Designing a nanobody against a DUF2007 domain-containing protein

The site on this DUF2007 domain-containing protein, from the Chryseobacterium group, poses a problem of mixed chemistry. Its helices expose aliphatic and aromatic side chains alongside several glutamates, so a binder must cover a greasy surface without cutting those charges off from water or a partner.

Target sequence: MELITLRIFNTEIEAEMLKIFLETNGVEAFVFGNILANTYNLFNTTSGGVQLKVSENDFEKANELMTEFYNKDNQ

Starting nanobody: QLQLVESGGGLVQAGGSMRLSCAASGSSENLFDGWHRQAPGKQRELVAAIINQRTLLDDSVKGRFTISRDNTKNTVYLQMNSLKVEDTAVYYCARYVRDGKLQTYWGQGTQVTVSS

Co-folded model of the target and the binder:
Amino acid sequence: MELITLRIFNTEIEAEMLKIFLETNGVEAFVFGNILANTYNLFNTTSGGVQLKVSENDFEKANELMTEFYNKDNQ
Amino acid sequence: QLQLVESGGGLVQAGGSMRLSCAASGSSENLFDGWHRQAPGKQRELVAAIINQRTLLDDSVKGRFTISRDNTKNTVYLQMNSLKVEDTAVYYCARYVRDGKLQTYWGQGTQVTVSS
Repeated sequence: MELITLRIFNTEIEAEMLKIFLETNGVEAFVFGNILANTYNLFNTTSGGVQLKVSENDFEKANELMTEFYNKDNQ
Repeated sequence: QLQLVESGGGLVQAGGSMRLSCAASGSSENLFDGWHRQAPGKQRELVAAIINQRTLLDDSVKGRFTISRDNTKNTVYLQMNSLKVEDTAVYYCARYVRDGKLQTYWGQGTQVTVSS
């Protein structure tokens, strides 16, 4: 199983919220970019953010769910 | 039709406390609730969320803010302690509801002003 990045967030809370939504809909998701990564970005100015990843096999379903999740905010 | 009404905002001195309320009407089922804030000239940001039994807090407010829900009153609360000037913003509640499809509802917002 290979994990690929579905979305990068500025904050952990945003990533965790989408992760919970995906899991509620049967898609397992994983948050990367903990406190150490965020600290590195602050001191190094390197763009990294908080990454939400899903399996390659789940990517299309995860992307559909993510689009639904943000639908009202972007339309 | 779901309506969200925020209350509890106002002026408070730094170090003080304030509780915001978000009363919902017309909703039959919700997925989760959140509090966002928007300071002048800045983008709206998520500060707290409650999903079933789990609560999430942004790092900037951990240890100072608490989110809770009273299901009997269909009301979500944001308890804000140890307030700082940088907490000054319009606070909006949001509710994510699945009724055939996912829908997001926003309140009108309540101003919180923290003075030094």

All structures and binding effects here, however plausible, are computed rather than measured. Numbering runs sequentially along each chain and follows no antibody scheme.

At the start, binder Leu46, Ile51, Arg54, Leu56 and Asp58 together cover target Ile13, Glu16, Met17 and Ile20. Binder Leu31, Phe32 and Leu102 gather around target Phe21, and binder Arg98 pairs with target Glu68. Each mutant is built on and compared with the reference, meaning the best design so far.

Due to p.Gln103Arg + p.Thr104Trp, the predicted interaction is reinforced. Neither original CDR3 residue holds a steady contact. Trp104 now lies against target Phe69, hydrogen-bonds to its backbone and makes a backbone hydrogen bond with target Gln75, which Arg103 only grazes. Elsewhere, binder Asn52 gains a hydrogen bond to target Thr24, while binder Arg98 loses its polar links. The indole, offering both a broad face and a hydrogen-bond donor, is a plausible contributor, though the two replacements are not separated. This mutant becomes the reference.

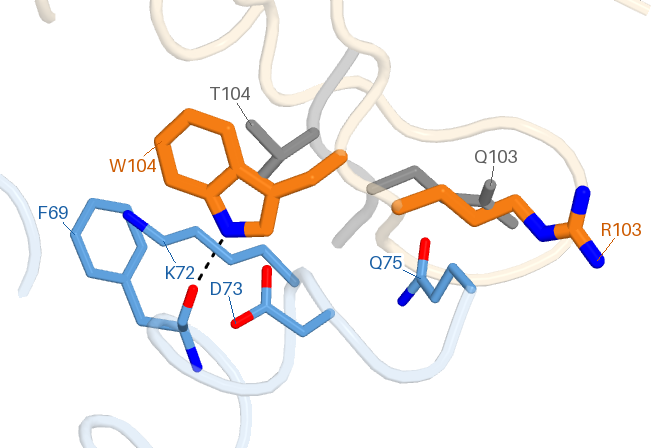
Binder p.Gln103Arg + p.Thr104Trp, with old side chains gray and new ones orange, beside target Phe69, Lys72, Asp73 and Gln75 in blue. Here and below, any dashes link polar atoms that lie close in one sampled model; the description keeps to bonds found in a majority of the models.

The pair p.Leu31Ile + p.Leu56Ala is a large loss for predicted binding. In the reference, Leu31 of CDR1 no longer has a steady contact, but Leu56 of CDR2 spans target Ile13, Glu16, Met17 and Ile20. The mutant cannot be placed reliably on the target, perhaps because alanine is too short to cover that helical face.

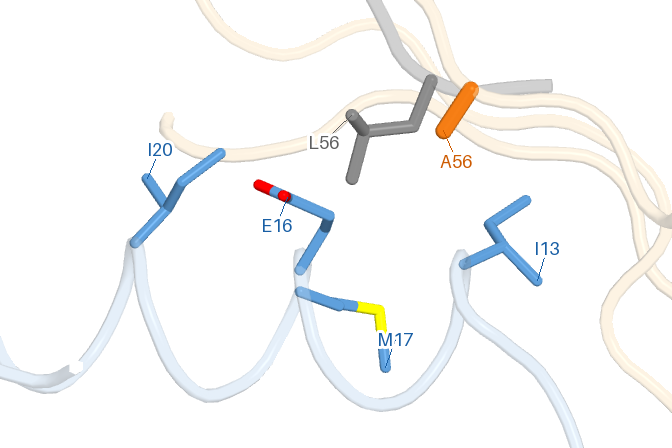
Binder p.Leu56Ala beside target Ile13, Glu16, Met17 and Ile20.

In the modelled complex, p.Asp58Arg + p.Tyr96Phe is a strongly affinity-reducing change. Asp58 of CDR2 rests against target Ile13, and Tyr96 of CDR3 against target Phe21 and Phe69. One replacement reverses a charge and the other removes a hydroxyl, but without a dependable mutant structure the cause stays open.

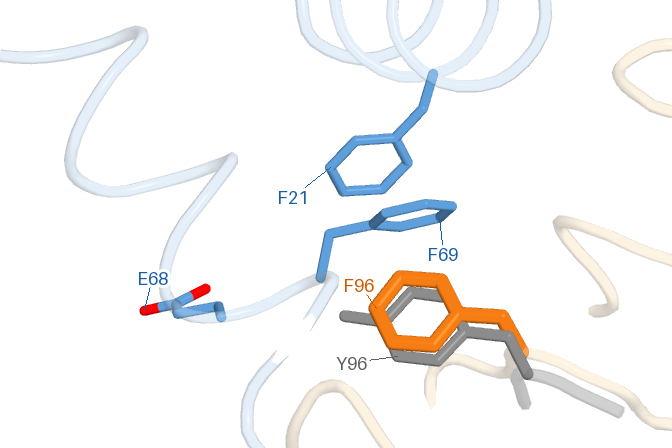
Binder p.Tyr96Phe beside target Phe21, Glu68 and Phe69.

For p.Leu56Ile + p.Leu102Val, the computed verdict is strongly destabilizing for binding. Binder Leu56 lies along the target helix, whereas Leu102 of CDR3 only brushes target Glu68. No clear binding mode emerges. Both new residues are hydrophobic but beta-branched, which suggests that shape matters as well as greasiness.

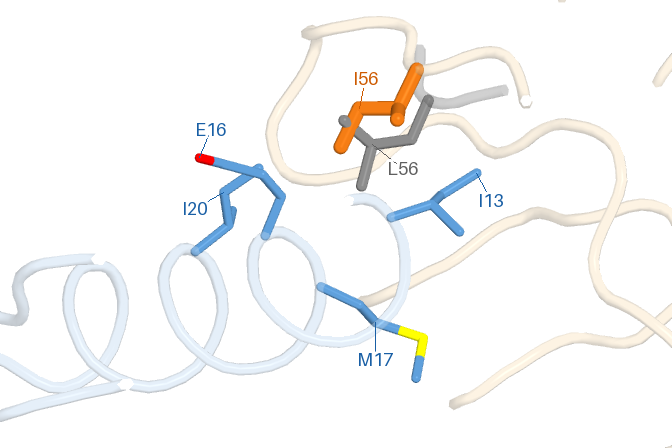
Binder p.Leu56Ile beside target Ile13, Glu16, Met17 and Ile20.

With p.Asn52Leu + p.Trp104Phe, the binder is expected to bind much less readily. Leucine cannot reproduce the CDR2 asparagine's hydrogen bond to target Thr24, and phenylalanine offers target Phe69 a smaller ring with no donor. Either could matter, as the new contacts cannot be assigned.

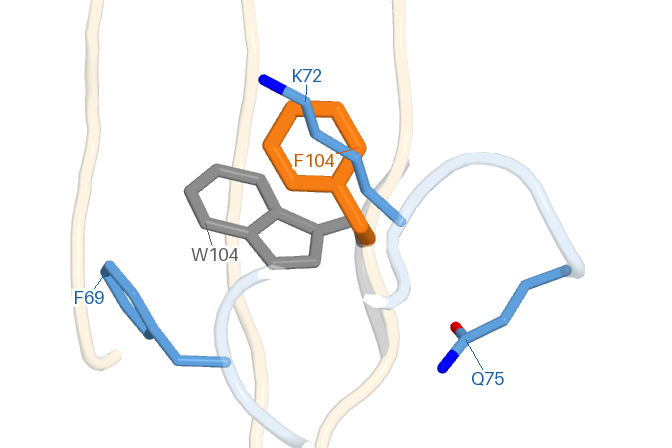
Binder p.Trp104Phe, laid onto the reference pose, beside target Phe69, Lys72 and Gln75.

Due to p.Arg103Asn + p.Trp104Gly, the predicted interaction is severely undermined. Binder Arg103 has just a glancing contact to lose, but glycine removes the whole ring that meets target Phe69 and may loosen the backbone. No trustworthy complex results.

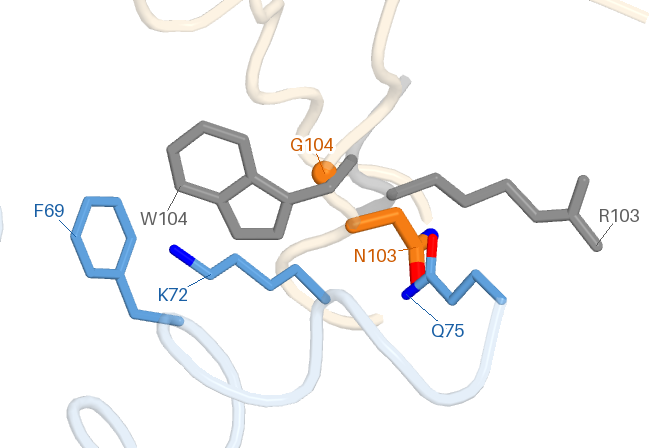
Binder p.Arg103Asn + p.Trp104Gly, laid onto the reference pose, beside target Phe69, Lys72 and Gln75.

The pair p.Tyr96Val + p.Trp104Met is a large loss for modelled binding. Two binder rings that contact target Phe69 disappear together, and the binder's placement becomes uncertain. This mutant cannot tell us which ring is missed.

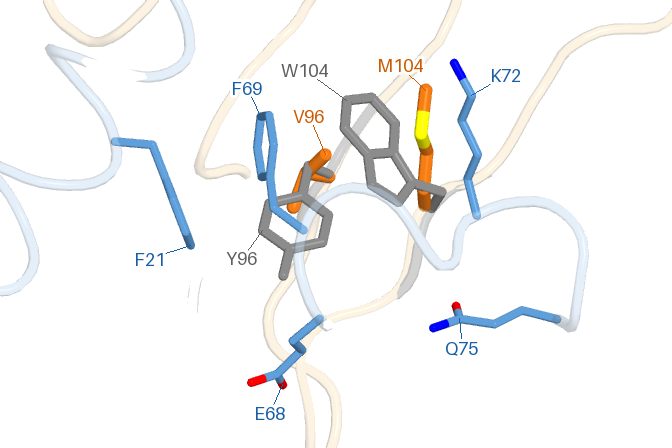
Binder p.Tyr96Val + p.Trp104Met, laid onto the reference pose, beside target Phe21, Glu68, Phe69, Lys72 and Gln75.

For the binder in complex with the target, p.Tyr96Pro + p.Leu102Ile is predicted to reduce affinity. Pro96 gives up the tyrosine's contacts with target Phe21 and Phe69, while Ile102 settles against target Phe21 and Glu68. Binder Phe32 reaches target Phe69, but binder Ile51 leaves target Phe21 and the hydrogen bond to target Thr24 breaks. Proline may distort the base of CDR3.

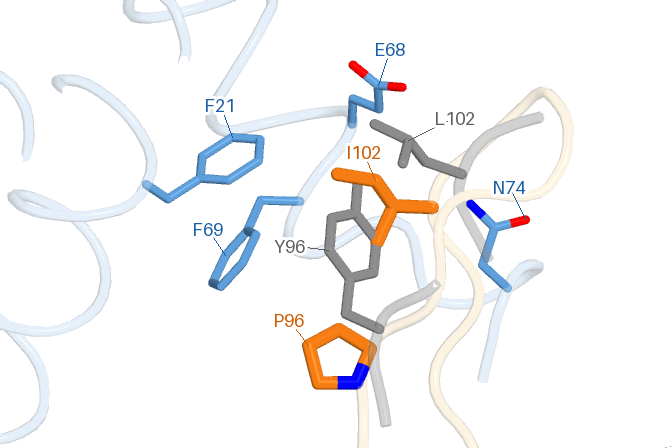
Binder p.Tyr96Pro + p.Leu102Ile beside target Phe21, Glu68, Phe69 and Asn74.

The prediction for p.Leu57Trp + p.Arg103Asn is a sharp destabilization of binding. Leu57 of CDR2 only skims target Ile13, as binder Arg103 does target Gln75. Such light contacts do not explain why the mutant lacks a well-defined complex.

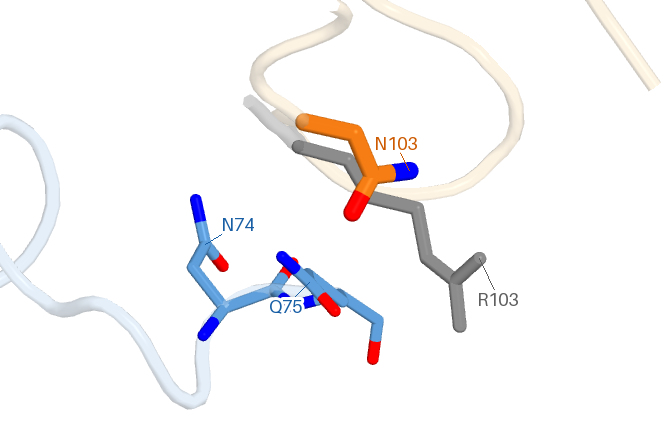
Binder p.Arg103Asn beside target Asn74 and Gln75.

Carrying p.Leu31Phe + p.Arg103Ser, the binder is predicted to bind less readily. Where leucine has no steady partner, Phe31 meets target Ile20, Phe21, Thr24 and Phe69. Ser103 trades a light touch on target Gln75 for a hydrogen bond to the backbone of target Asn74. These gains do not explain the decline: added contacts need not make a better design.

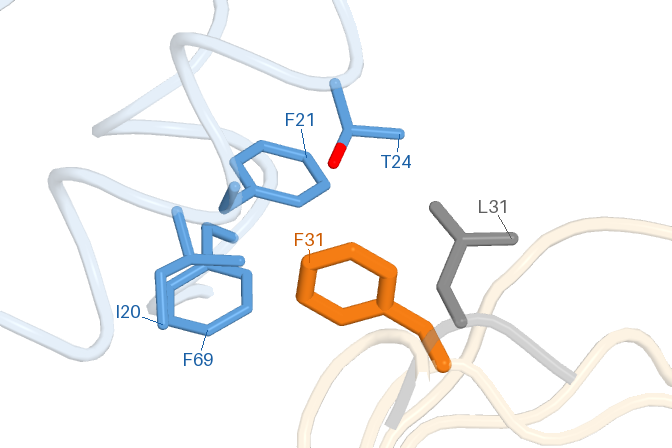
Binder p.Leu31Phe beside target Ile20, Phe21, Thr24 and Phe69.

Due to p.Arg54Tyr + p.Leu102Tyr, the modelled interaction is badly undermined. In the reference, Arg54 of CDR2 leans on target Ile20 and binder Leu102 brushes target Glu68. The mutant has no reliable placement. Rigid rings may fit poorly here, and losing a positive charge may be costly near an acidic surface.

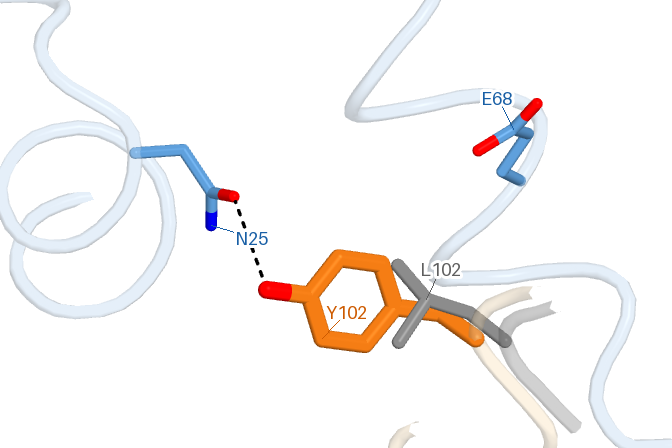
Binder p.Leu102Tyr beside target Asn25 and Glu68.

The pair p.Arg54Tyr + p.Trp104Ile is a heavy loss for predicted binding. The arginine beside target Ile20 goes again, and isoleucine offers target Phe69 neither an aromatic face nor a side-chain donor. With the binding mode unresolved, either could be responsible.

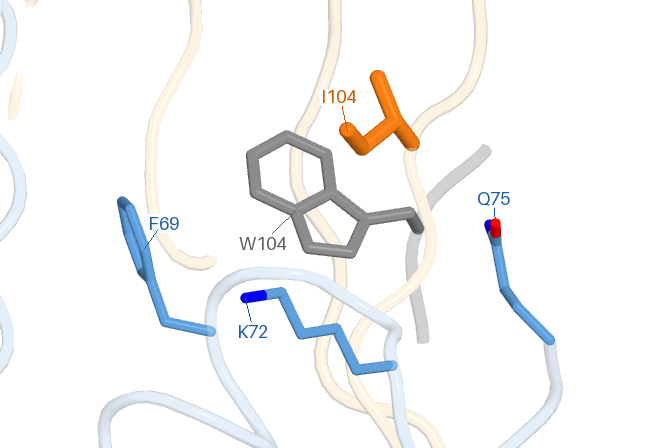
Binder p.Trp104Ile beside target Phe69, Lys72 and Gln75.

In the computed complex, p.Asn52Thr + p.Trp104Phe is a strongly affinity-reducing change. The residue that faced target Thr24 stays polar and the one that faced target Phe69 stays aromatic, yet no convincing arrangement appears. Keeping the chemical class seems insufficient at one or both positions.

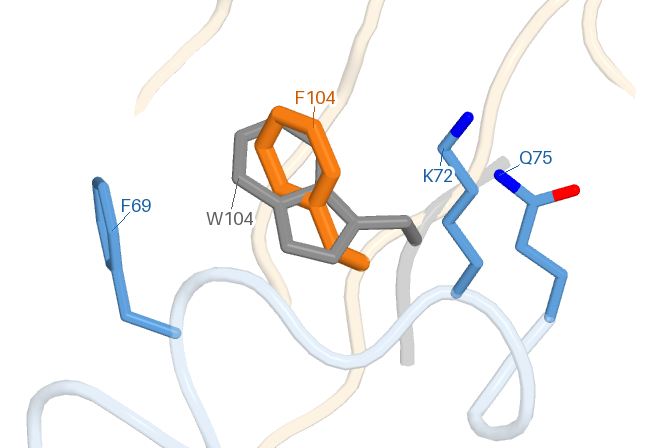
Binder p.Trp104Phe beside target Phe69, Lys72 and Gln75.

For p.Phe32Met + p.Asn52Ala, the computed verdict is stabilizing for binding. Met32 of CDR1 keeps the phenylalanine's contact with target Met17 and adds target Phe69. Ala52 surrenders the hydrogen bond and only grazes target Ile20 and Thr24, while binder Arg54 gains a salt bridge to target Glu23. A flexible methionine and a small alanine may together let the surfaces settle more closely. This mutant becomes the reference.

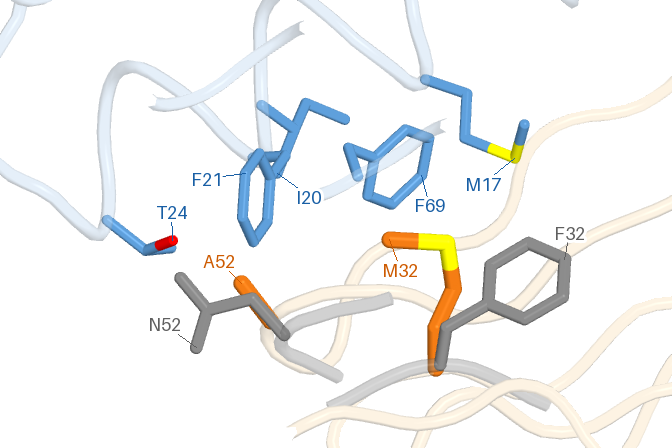
Binder p.Phe32Met + p.Asn52Ala beside target Met17, Ile20, Phe21, Thr24 and Phe69.

With p.Arg54Tyr + p.Tyr96Phe, the binder is expected to bind far less readily. Tyr54 still meets target Ile20 but cannot form the salt bridge to target Glu23. Phe96 retains the contacts with target Phe21 and Phe69, while binder Ile51 shifts from target Phe21 to Met17. The lost charge pair is a likely cause, though the missing hydroxyl cannot be excluded.

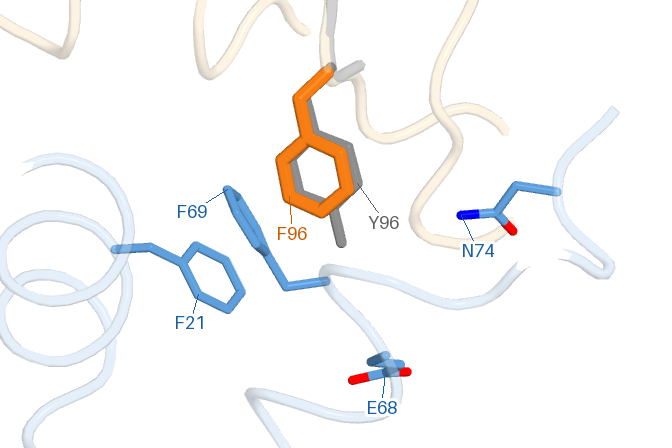
Binder p.Tyr96Phe beside target Phe21, Glu68, Phe69 and Asn74.

Due to p.Ile51Val + p.Arg54Ser, the predicted interaction is greatly undermined. Val51 of CDR2 keeps target Ile20 but exchanges target Phe21 for Met17. Ser54 scarcely reaches target Ile20 and loses the salt bridge. Shortening these side chains appears to cost both hydrophobic reach and charge pairing.

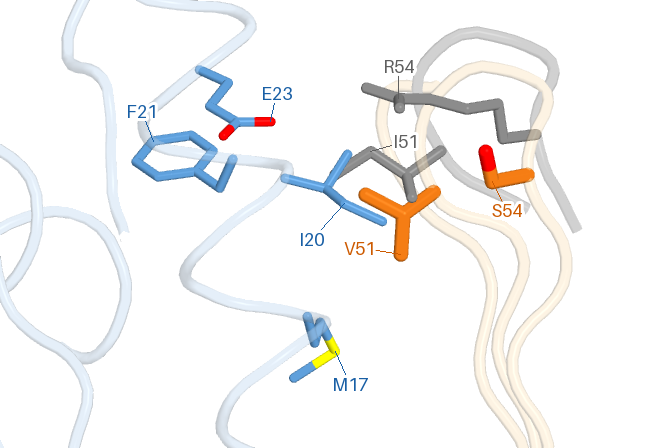
Binder p.Ile51Val + p.Arg54Ser beside target Met17, Ile20, Phe21 and Glu23.

The pair p.Ser28Gly + p.Tyr96Val is a gain for predicted binding. Position 28 of CDR1 has no steady contact before or after. Val96 lets go of target Phe21 but keeps target Phe69, which binder Leu102 now also reaches. Valine may make room for that leucine, or glycine may relax CDR1. The earlier loss with p.Tyr96Val + p.Trp104Met now points more toward the tryptophan, although the backgrounds differ. This mutant becomes the reference.

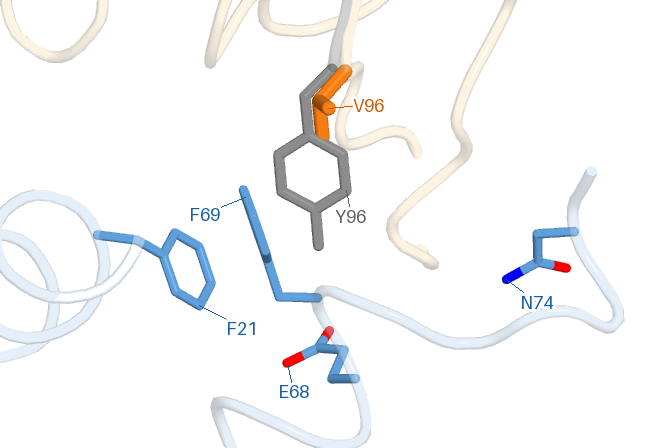
Binder p.Tyr96Val beside target Phe21, Glu68, Phe69 and Asn74.

In the modelled complex, p.Ala52Leu + p.Asp58Tyr is a strongly affinity-reducing change. Leu52 presses on target Ile20 and Thr24, which alanine only grazes, and Tyr58 keeps target Ile13 while adding target Thr11. However, binder Ile51 moves from target Phe21 to Met17 and Phe69, and binder Val96 loses target Phe69. The extra bulk may displace better packing nearby.

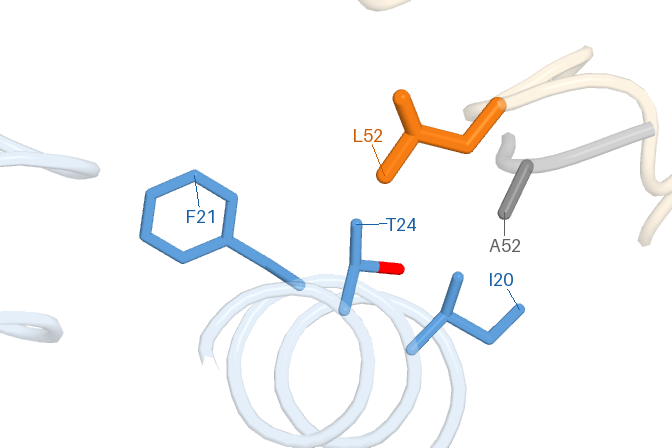
Binder p.Ala52Leu beside target Ile20, Phe21 and Thr24.

The best design overall carries p.Ser28Gly + p.Phe32Met + p.Asn52Ala + p.Tyr96Val + p.Gln103Arg + p.Thr104Trp. It is predicted to bind far better than the start, and its interface is modelled with confidence.

Final sequence: QLQLVESGGGLVQAGGSMRLSCAASGSGENLMDGWHRQAPGKQRELVAAIIAQRTLLDDSVKGRFTISRDNTKNTVYLQMNSLKVEDTAVYYCARVVRDGKLRWYWGQGTQVTVSS

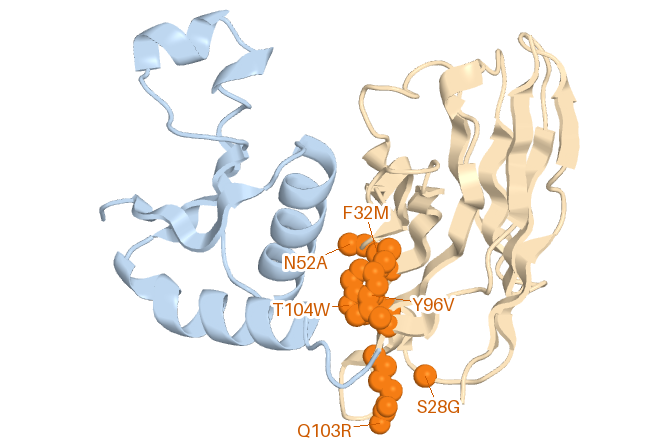
The whole final complex, with the target pale blue, the binder pale orange and the side chains that differ from the start as orange spheres.

Against this target, the predictions favor mostly aliphatic cover for the hydrophobic surface. Binder Met32, Leu46, Ile51 and Leu56 share the stripe formed by target Ile13, Met17, Ile20 and Phe21, while binder Val96 and Leu102 meet target Phe69. They also favor tryptophan at binder position 104, which both rests on that phenylalanine and hydrogen-bonds to its backbone. Arginines answer the acidic residues, with binder Arg54 pairing with target Glu23 and binder Arg98 with target Glu68. A small residue suits binder position 52.

The predictions disfavor replacing binder Trp104 or Arg54, shortening Ile51, reshaping Leu56, putting proline at 96, or adding bulk at 31, 52 and 58. Because every mutant carries two replacements, each of these preferences is an inference, best supported where it recurs, as at positions 54 and 104.